Q: A proline wedged between a glycine and a histidine marks the site on this target, a bacterial stress-response A/B barrel domain-containing protein.

The target sequence is: MIEHIVLLAWKEGTPHAEQERLLRELLALKEQIPGIVSVSGGENFSARSQGYHHGFLVTFKDRASLDAYGPHKAHQRVVAQLQPVLQSILVLDFERATE

The starting antibody Fv, numbered sequentially along each chain, is: VH: QITLKESGPTLVKPTQTLTLTCTVSGFSLTDYGVHWIRQPPGKALEWLGVILSTGDKDYNAAFMSRLTITKDNSKNQVVLTMNNMDPVDTATYYCARLIYFSPEMNYWGQGTLVTVSS VL: DIQMTQSPSSLSASVGDRVTITCKASQDIFYIHAWYQQKPGKAPKLLIYDASNRQTGVPDRFSGSGYGTDFTFTISSLQPEDIATYFCQQDFGYPYTFGQGTKLEIK

The two are predicted to dock like this:
Amino acid sequence: MIEHIVLLAWKEGTPHAEQERLLRELLALKEQIPGIVSVSGGENFSARSQGYHHGFLVTFKDRASLDAYGPHKAHQRVVAQLQPVLQSILVLDFERATE
Amino acid sequence: QITLKESGPTLVKPTQTLTLTCTVSGFSLTDYGVHWIRQPPGKALEWLGVILSTGDKDYNAAFMSRLTITKDNSKNQVVLTMNNMDPVDTATYYCARLIYFSPEMNYWGQGTLVTVSS
Amino acid sequence: DIQMTQSPSSLSASVGDRVTITCKASQDIFYIHAWYQQKPGKAPKLLIYDASNRQTGVPDRFSGSGYGTDFTFTISSLQPEDIATYFCQQDFGYPYTFGQGTKLEIK
Repeated sequence: MIEHIVLLAWKEGTPHAEQERLLRELLALKEQIPGIVSVSGGENFSARSQGYHHGFLVTFKDRASLDAYGPHKAHQRVVAQLQPVLQSILVLDFERATE
Repeated sequence: QITLKESGPTLVKPTQTLTLTCTVSGFSLTDYGVHWIRQPPGKALEWLGVILSTGDKDYNAAFMSRLTITKDNSKNQVVLTMNNMDPVDTATYYCARLIYFSPEMNYWGQGTLVTVSS
Repeated sequence: DIQMTQSPSSLSASVGDRVTITCKASQDIFYIHAWYQQKPGKAPKLLIYDASNRQTGVPDRFSGSGYGTDFTFTISSLQPEDIATYFCQQDFGYPYTFGQGTKLEIK
């Protein structure tokens, strides 16, 4: 199992409704891209947020599914919508630890 | 050891169709996608497109009308077909395994020069 | 499409010199940027990925930096074997696009 974590920081002035719509577009990728076991995401309520407003988590069955996800046209269409409103992105990829 | 090797004609006449084959070794086409990139002599690299492990494809819009990428997983082959070749399409053609979130795992073929002569 | 404008187009330097090459993206690509070395007749070799991470086996004298639209590649102490063309790439989104290259020569 591969865990793909994405932290999103929006440009100042990005409407909250647009932030939520784009998060829903990311969550909907599960239905469009094979090899996704689960998705989740939401608004960051931590005091230690470092300016990141939302988190997005994708669990992939294997490394190859993650590798196909990145360049997949459905994912790239959402990335193109994020680009004009996203201030910063942080990506963490790891293999799920056993036990 | 991971390798990609381009094969096909080195000379094509204008208006003809180019067919190039990328033969891969050391990984499965069911696990990784393969990209096609070209480089005209003395010019920048141009990304042509990709076929993903799933069989899904994405093409550069500039070439989309005449470009087809297919694969045979059991033969470890990815095939580039480009219709209506023109002298401006003279370039070295590369196939590559490019991994979006792990670019340190990228591998390129050595390339094949295709000349389109009038 | 995201245009990658690279500068300079050619550069001549002495062994031991510090060399700096710049790359500007036409839109924000965050850190999703790479530098390649290409020697004549060879495929491109990845040196720097994600703007600042050295590829395995790449000497410490090669480095990269940048975020957003402005990216810099540096060779801290030029060696004779560094004669090549260097070019930048964005892999943020399709189509992937590349700089025109900087031809580096030793004088």

What kind of evidence do we have about its variants?

A: The structures are computer models, and every effect on binding is an estimate that no experiment has checked. Each step is compared with the baseline, the best design up to that point.

Q: What comes of heavy-chain L52T/S53G with light-chain Y96G?

A: A predicted loss. All three side chains shrink or vanish, in CDR-H2 and CDR-L3, but neither the start nor this variant can be placed reliably on the target, so contacts offer no explanation.

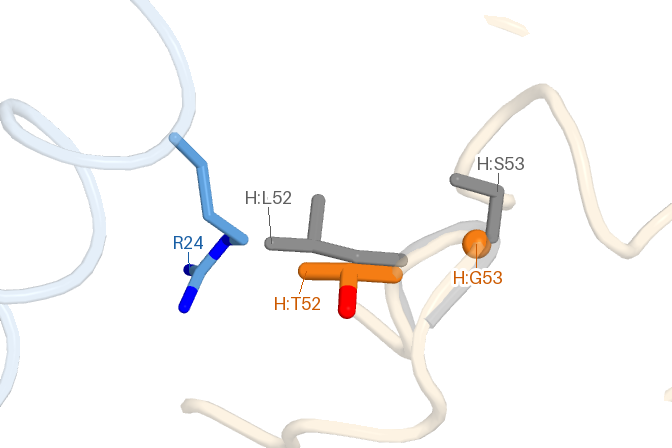
Heavy-chain L52T/S53G near target Arg24, with the old binder laid onto the new pose, old side chains in gray, new ones in orange and target residues in blue. Throughout, dashed lines are the polar contacts of just the one model drawn; only those that persist from model to model count as bonds in the text.

Q: And heavy-chain L52W/I99P?

A: It is predicted to bind worse. Tryptophan adds bulk to CDR-H2 and proline restricts the CDR-H3 backbone, but the pose stays uncertain and neither can be singled out.

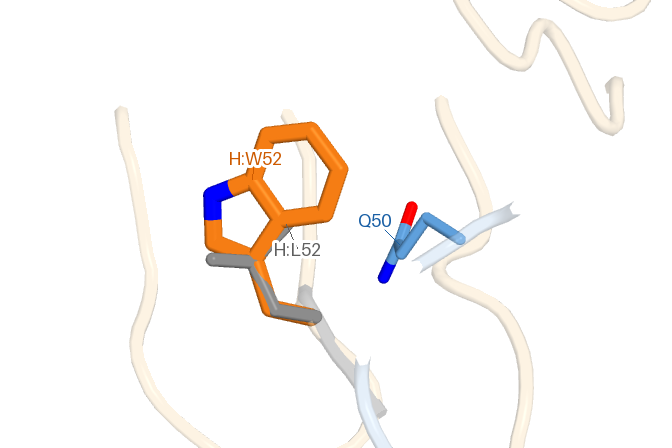
Heavy-chain L52W and target Gln50, with the old binder laid onto the new pose.

Q: What about heavy-chain Y100T alone?

A: That is also a predicted loss. A small polar side chain replaces an aromatic ring in CDR-H3. The ring may be useful, though this step gives no dependable view of what it touches.

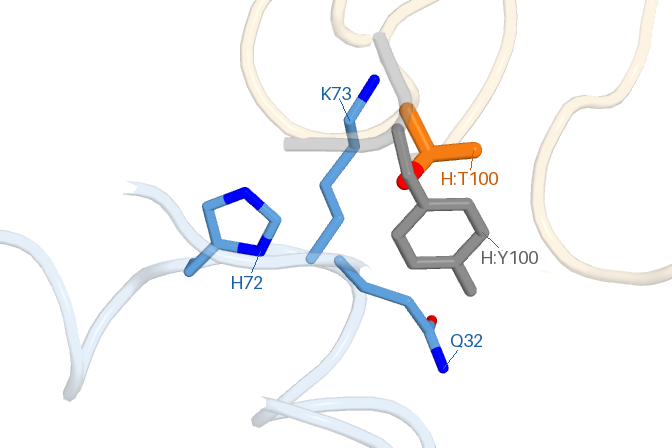
Heavy-chain Y100T with target Gln32, His72 and Lys73, the old binder overlaid on the new pose.

Q: How does light-chain Y94D fare?

A: The variant is predicted to bind worse. It trades a CDR-L3 ring for a negative charge, again without a settled pose to interpret.

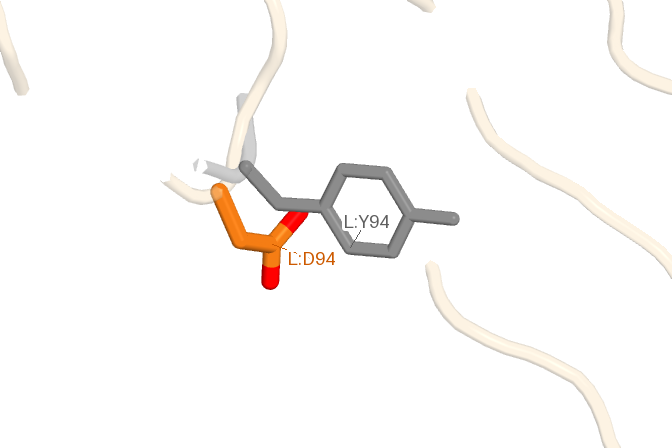
Light-chain Y94D, the old binder overlaid on the new pose, with no target residue close enough to draw.

Q: And heavy-chain T54N with light-chain F92H?

A: Another predicted loss, so the start remains the baseline. CDR-H2 gains an amide and CDR-L3 a more polar ring, but their placement is too uncertain to say why this hurts.

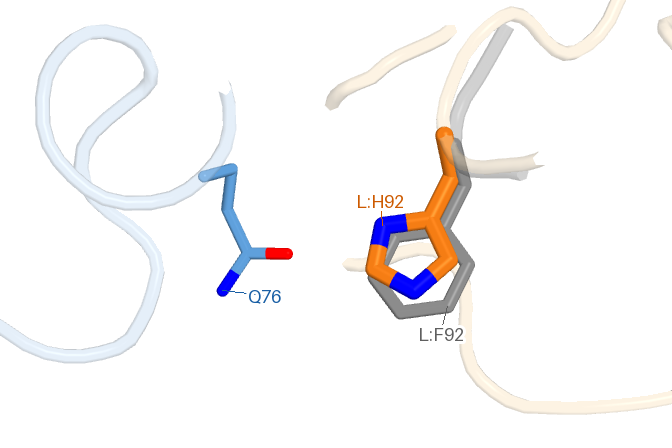
Light-chain F92H and target Gln76, with the old binder laid onto the new pose.

Q: What does light-chain G93L do?

A: It brings a large predicted gain and becomes the baseline. The antibody now has a well-defined pose, with this CDR-L3 leucine resting against Val79, Ala80 and Gln83 on a target helix. Glycine has no side chain to offer, so leucine plausibly anchors the loop by covering that largely nonpolar patch.

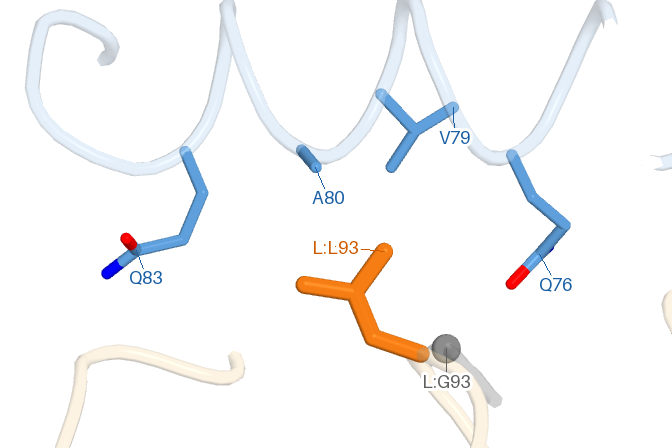
Light-chain G93L beside target Gln76, Val79, Ala80 and Gln83.

Q: From there, what of heavy-chain L52W with light-chain Y94D?

A: It is predicted to bind far worse. In the baseline, heavy-chain Leu52 lies against target Pro71 and His72, while light-chain Tyr94 meets Pro71 and Gln76 and makes a backbone hydrogen bond to the latter. The variant has no reliable pose. Extra bulk or charge may fit poorly around the proline.

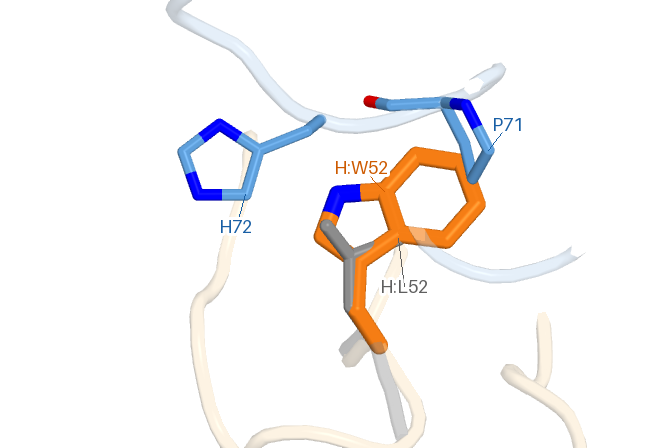
Heavy-chain L52W at target Pro71 and His72, with the variant laid onto the earlier pose.

Q: And heavy-chain L52W/F101Y?

A: A large predicted loss, and the pose again becomes uncertain. Heavy-chain Phe101 of CDR-H3 normally nestles among target His4, Leu66, Tyr69, Gly70 and His75. An added hydroxyl might not fit there, but the tryptophan replacing leucine beside target Pro71 could equally be responsible.

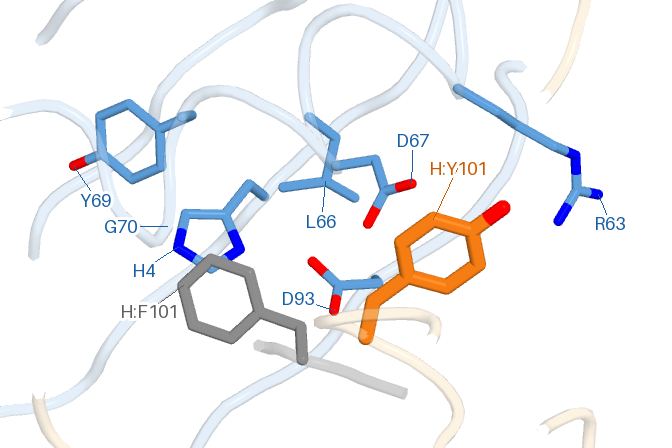
Heavy-chain F101Y with target residues including His4, Leu66, Tyr69 and Gly70.

Q: What happens with heavy-chain D56E and light-chain F92L/Y94L?

A: This design is predicted to bind far better, and all three substitutions carry forward. Heavy-chain Glu56 keeps aspartate's hydrogen bond to target His72 and also leans against that residue. The light-chain leucines preserve what the aromatics did: Leu92 meets target Val79 and Gln83, and Leu94 meets Pro71 and Gln76, backbone hydrogen bond included. Target Gln83 gains contact with light-chain Phe30 and loses it with Leu93. Glutamate's longer reach or the slimmer leucines may improve the fit, but their shares cannot be separated.

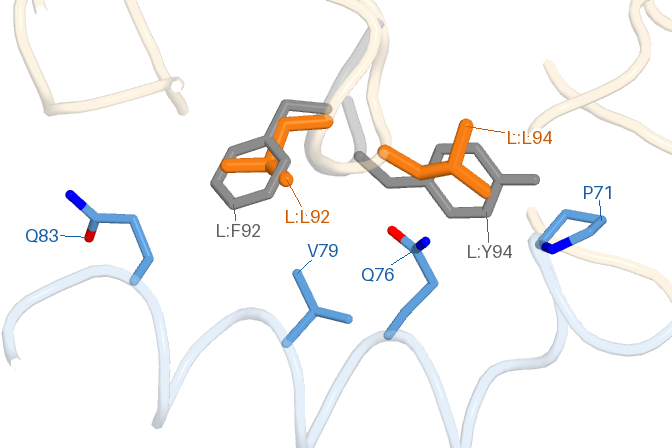
Light-chain F92L/Y94L against target Pro71, Gln76, Val79 and Gln83.

Q: How about heavy-chain D31G/E56Q with light-chain D28Q?

A: Predicted binding is essentially unchanged, so the baseline stays. Heavy-chain Gly31 only grazes target Ala64, where aspartate sat closely, while Gln56 keeps the hydrogen bond to target His72. Light-chain Gln28 retains a backbone hydrogen bond to target Gln83 and adds packing there. Gln83 also gains a hydrogen bond from light-chain Gln27 but loses touch with Leu92. These shifts may offset one another.

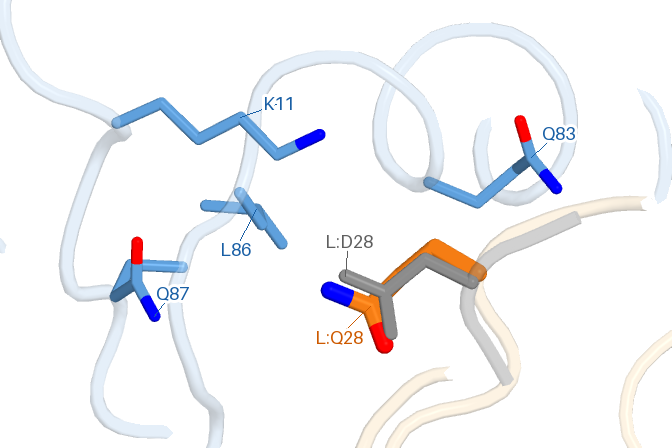
Light-chain D28Q with target Lys11, Gln83, Leu86 and Gln87.

Q: And heavy-chain I99R/Y100D?

A: The predicted loss is large. Heavy-chain Ile99 only brushes target Asp67, and arginine finds no lasting partner. Heavy-chain Tyr100 lies against target Gly70 and His75, whereas aspartate merely skims Arg77. Heavy-chain Phe101 also loses target His4 and Tyr69, and heavy-chain Asp31 loses Ala64. Removing the ring probably unsettles CDR-H3, consistent with Y100T, though arginine may contribute.

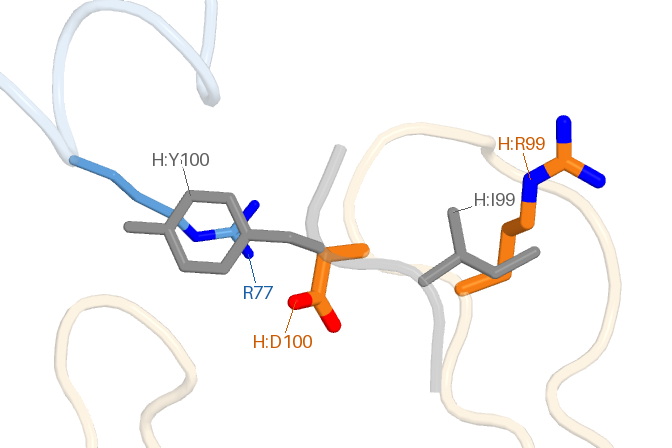
Heavy-chain I99R/Y100D and target Arg77, the old binder overlaid on the new pose.

Q: What does light-chain Y31F give?

A: It is predicted to bind far worse. This CDR-L1 ring still meets target Ile89 and now reaches Val91 too, so the contacts do not explain the result. The hydroxyl, the only chemical difference, appears to matter.

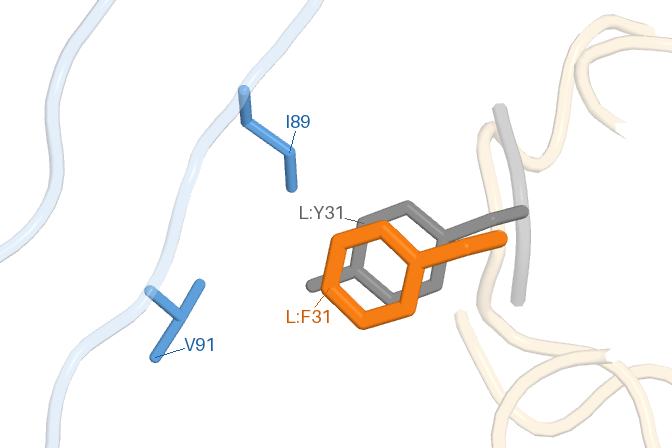
Light-chain Y31F beside target Ile89 and Val91.

Q: And heavy-chain K57T/M105E?

A: A predicted gain, and both join the baseline. Heavy-chain Met105 in CDR-H3 has no stable target partner, while glutamate forms a salt bridge with target Arg63. Heavy-chain Thr57 keeps lysine's backbone hydrogen bond to target Lys73, and heavy-chain Tyr32 loses contact with target Asp67. The new charge pair is a plausible cause, but neither substitution appears alone.

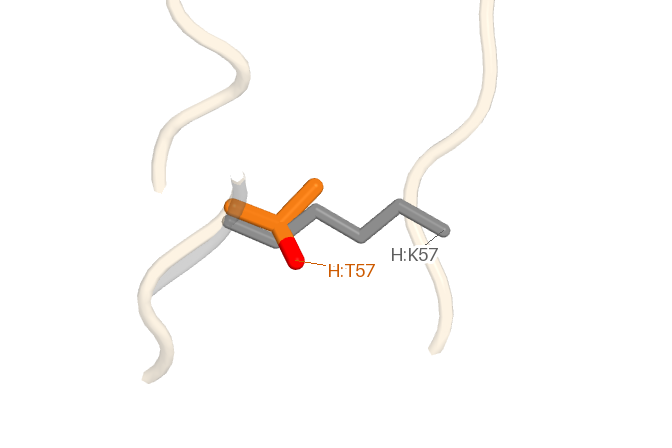
Heavy-chain K57T, with no target residue close enough to draw.

Q: What about light-chain D28E?

A: The prediction hardly moves, and aspartate stays. Glutamate keeps the backbone hydrogen bond to target Gln83 but gives up a salt bridge with target Lys11. A new hydrogen bond from light-chain Gln27 to Gln83 may compensate.

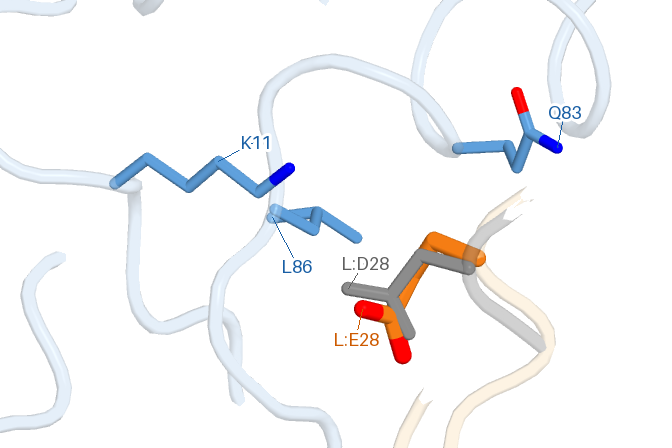
Light-chain D28E with target Lys11, Gln83 and Leu86.

Q: And heavy-chain E56L with light-chain F30H?

A: That pair is predicted to bind far worse, with no trustworthy pose. Leucine's side chain cannot replace glutamate's hydrogen bond to target His72, and histidine is more polar than the phenylalanine covering target Gln83, Leu86 and Gln87. Either could account for the loss.

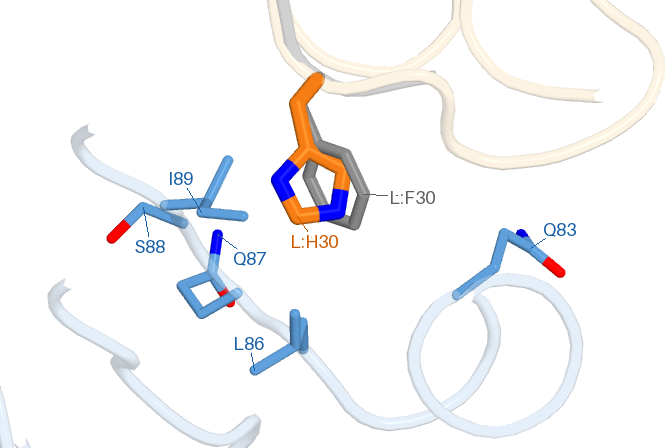
Light-chain F30H near target Gln83, Leu86, Gln87, Ser88 and Ile89, with the variant laid onto the earlier pose.

Q: Which design comes out best overall?

A: The one carrying heavy-chain D56E/K57T/M105E and light-chain F92L/G93L/Y94L. It is predicted to bind far better than the start, with a confidently modeled interface.

Its sequence is: VH: QITLKESGPTLVKPTQTLTLTCTVSGFSLTDYGVHWIRQPPGKALEWLGVILSTGETDYNAAFMSRLTITKDNSKNQVVLTMNNMDPVDTATYYCARLIYFSPEENYWGQGTLVTVSS VL: DIQMTQSPSSLSASVGDRVTITCKASQDIFYIHAWYQQKPGKAPKLLIYDASNRQTGVPDRFSGSGYGTDFTFTISSLQPEDIATYFCQQDLLLPYTFGQGTKLEIK

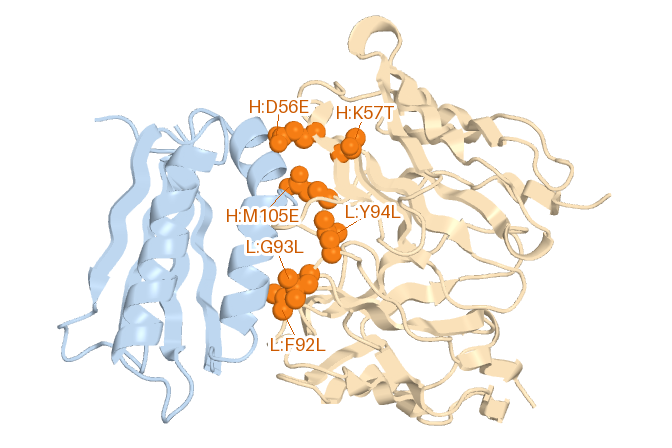
The whole final complex, with the target pale blue, the binder pale orange and side chains that differ from the start as orange spheres.

Q: So what does this target want from a binder?

A: The predictions favor nonpolar packing along the target from Pro71 to Gln83, supplied by leucines at light-chain 92 to 94 and heavy-chain 52. Light-chain Leu93 has the clearest individual support. They also favor keeping the aromatics: heavy-chain Tyr100 and Phe101 around target Gly70 and His75, and light-chain Phe30 and Tyr31, hydroxyl included, near target Leu86 and Ile89.

Around this packing, the preferred design has a hydrogen-bonding side chain at heavy-chain 56 for target His72 and an acid at heavy-chain 105 for target Arg63, although both come from combined substitutions. Light-chain 28 seems tolerant of similar polar residues, perhaps because its backbone does the bonding to target Gln83. The predictions disfavor glycine at light-chain 93, aspartate at light-chain 94 and small polar residues at heavy-chain 100. Tryptophan at heavy-chain 52 is also suspect, since every combination containing it is predicted to bind worse.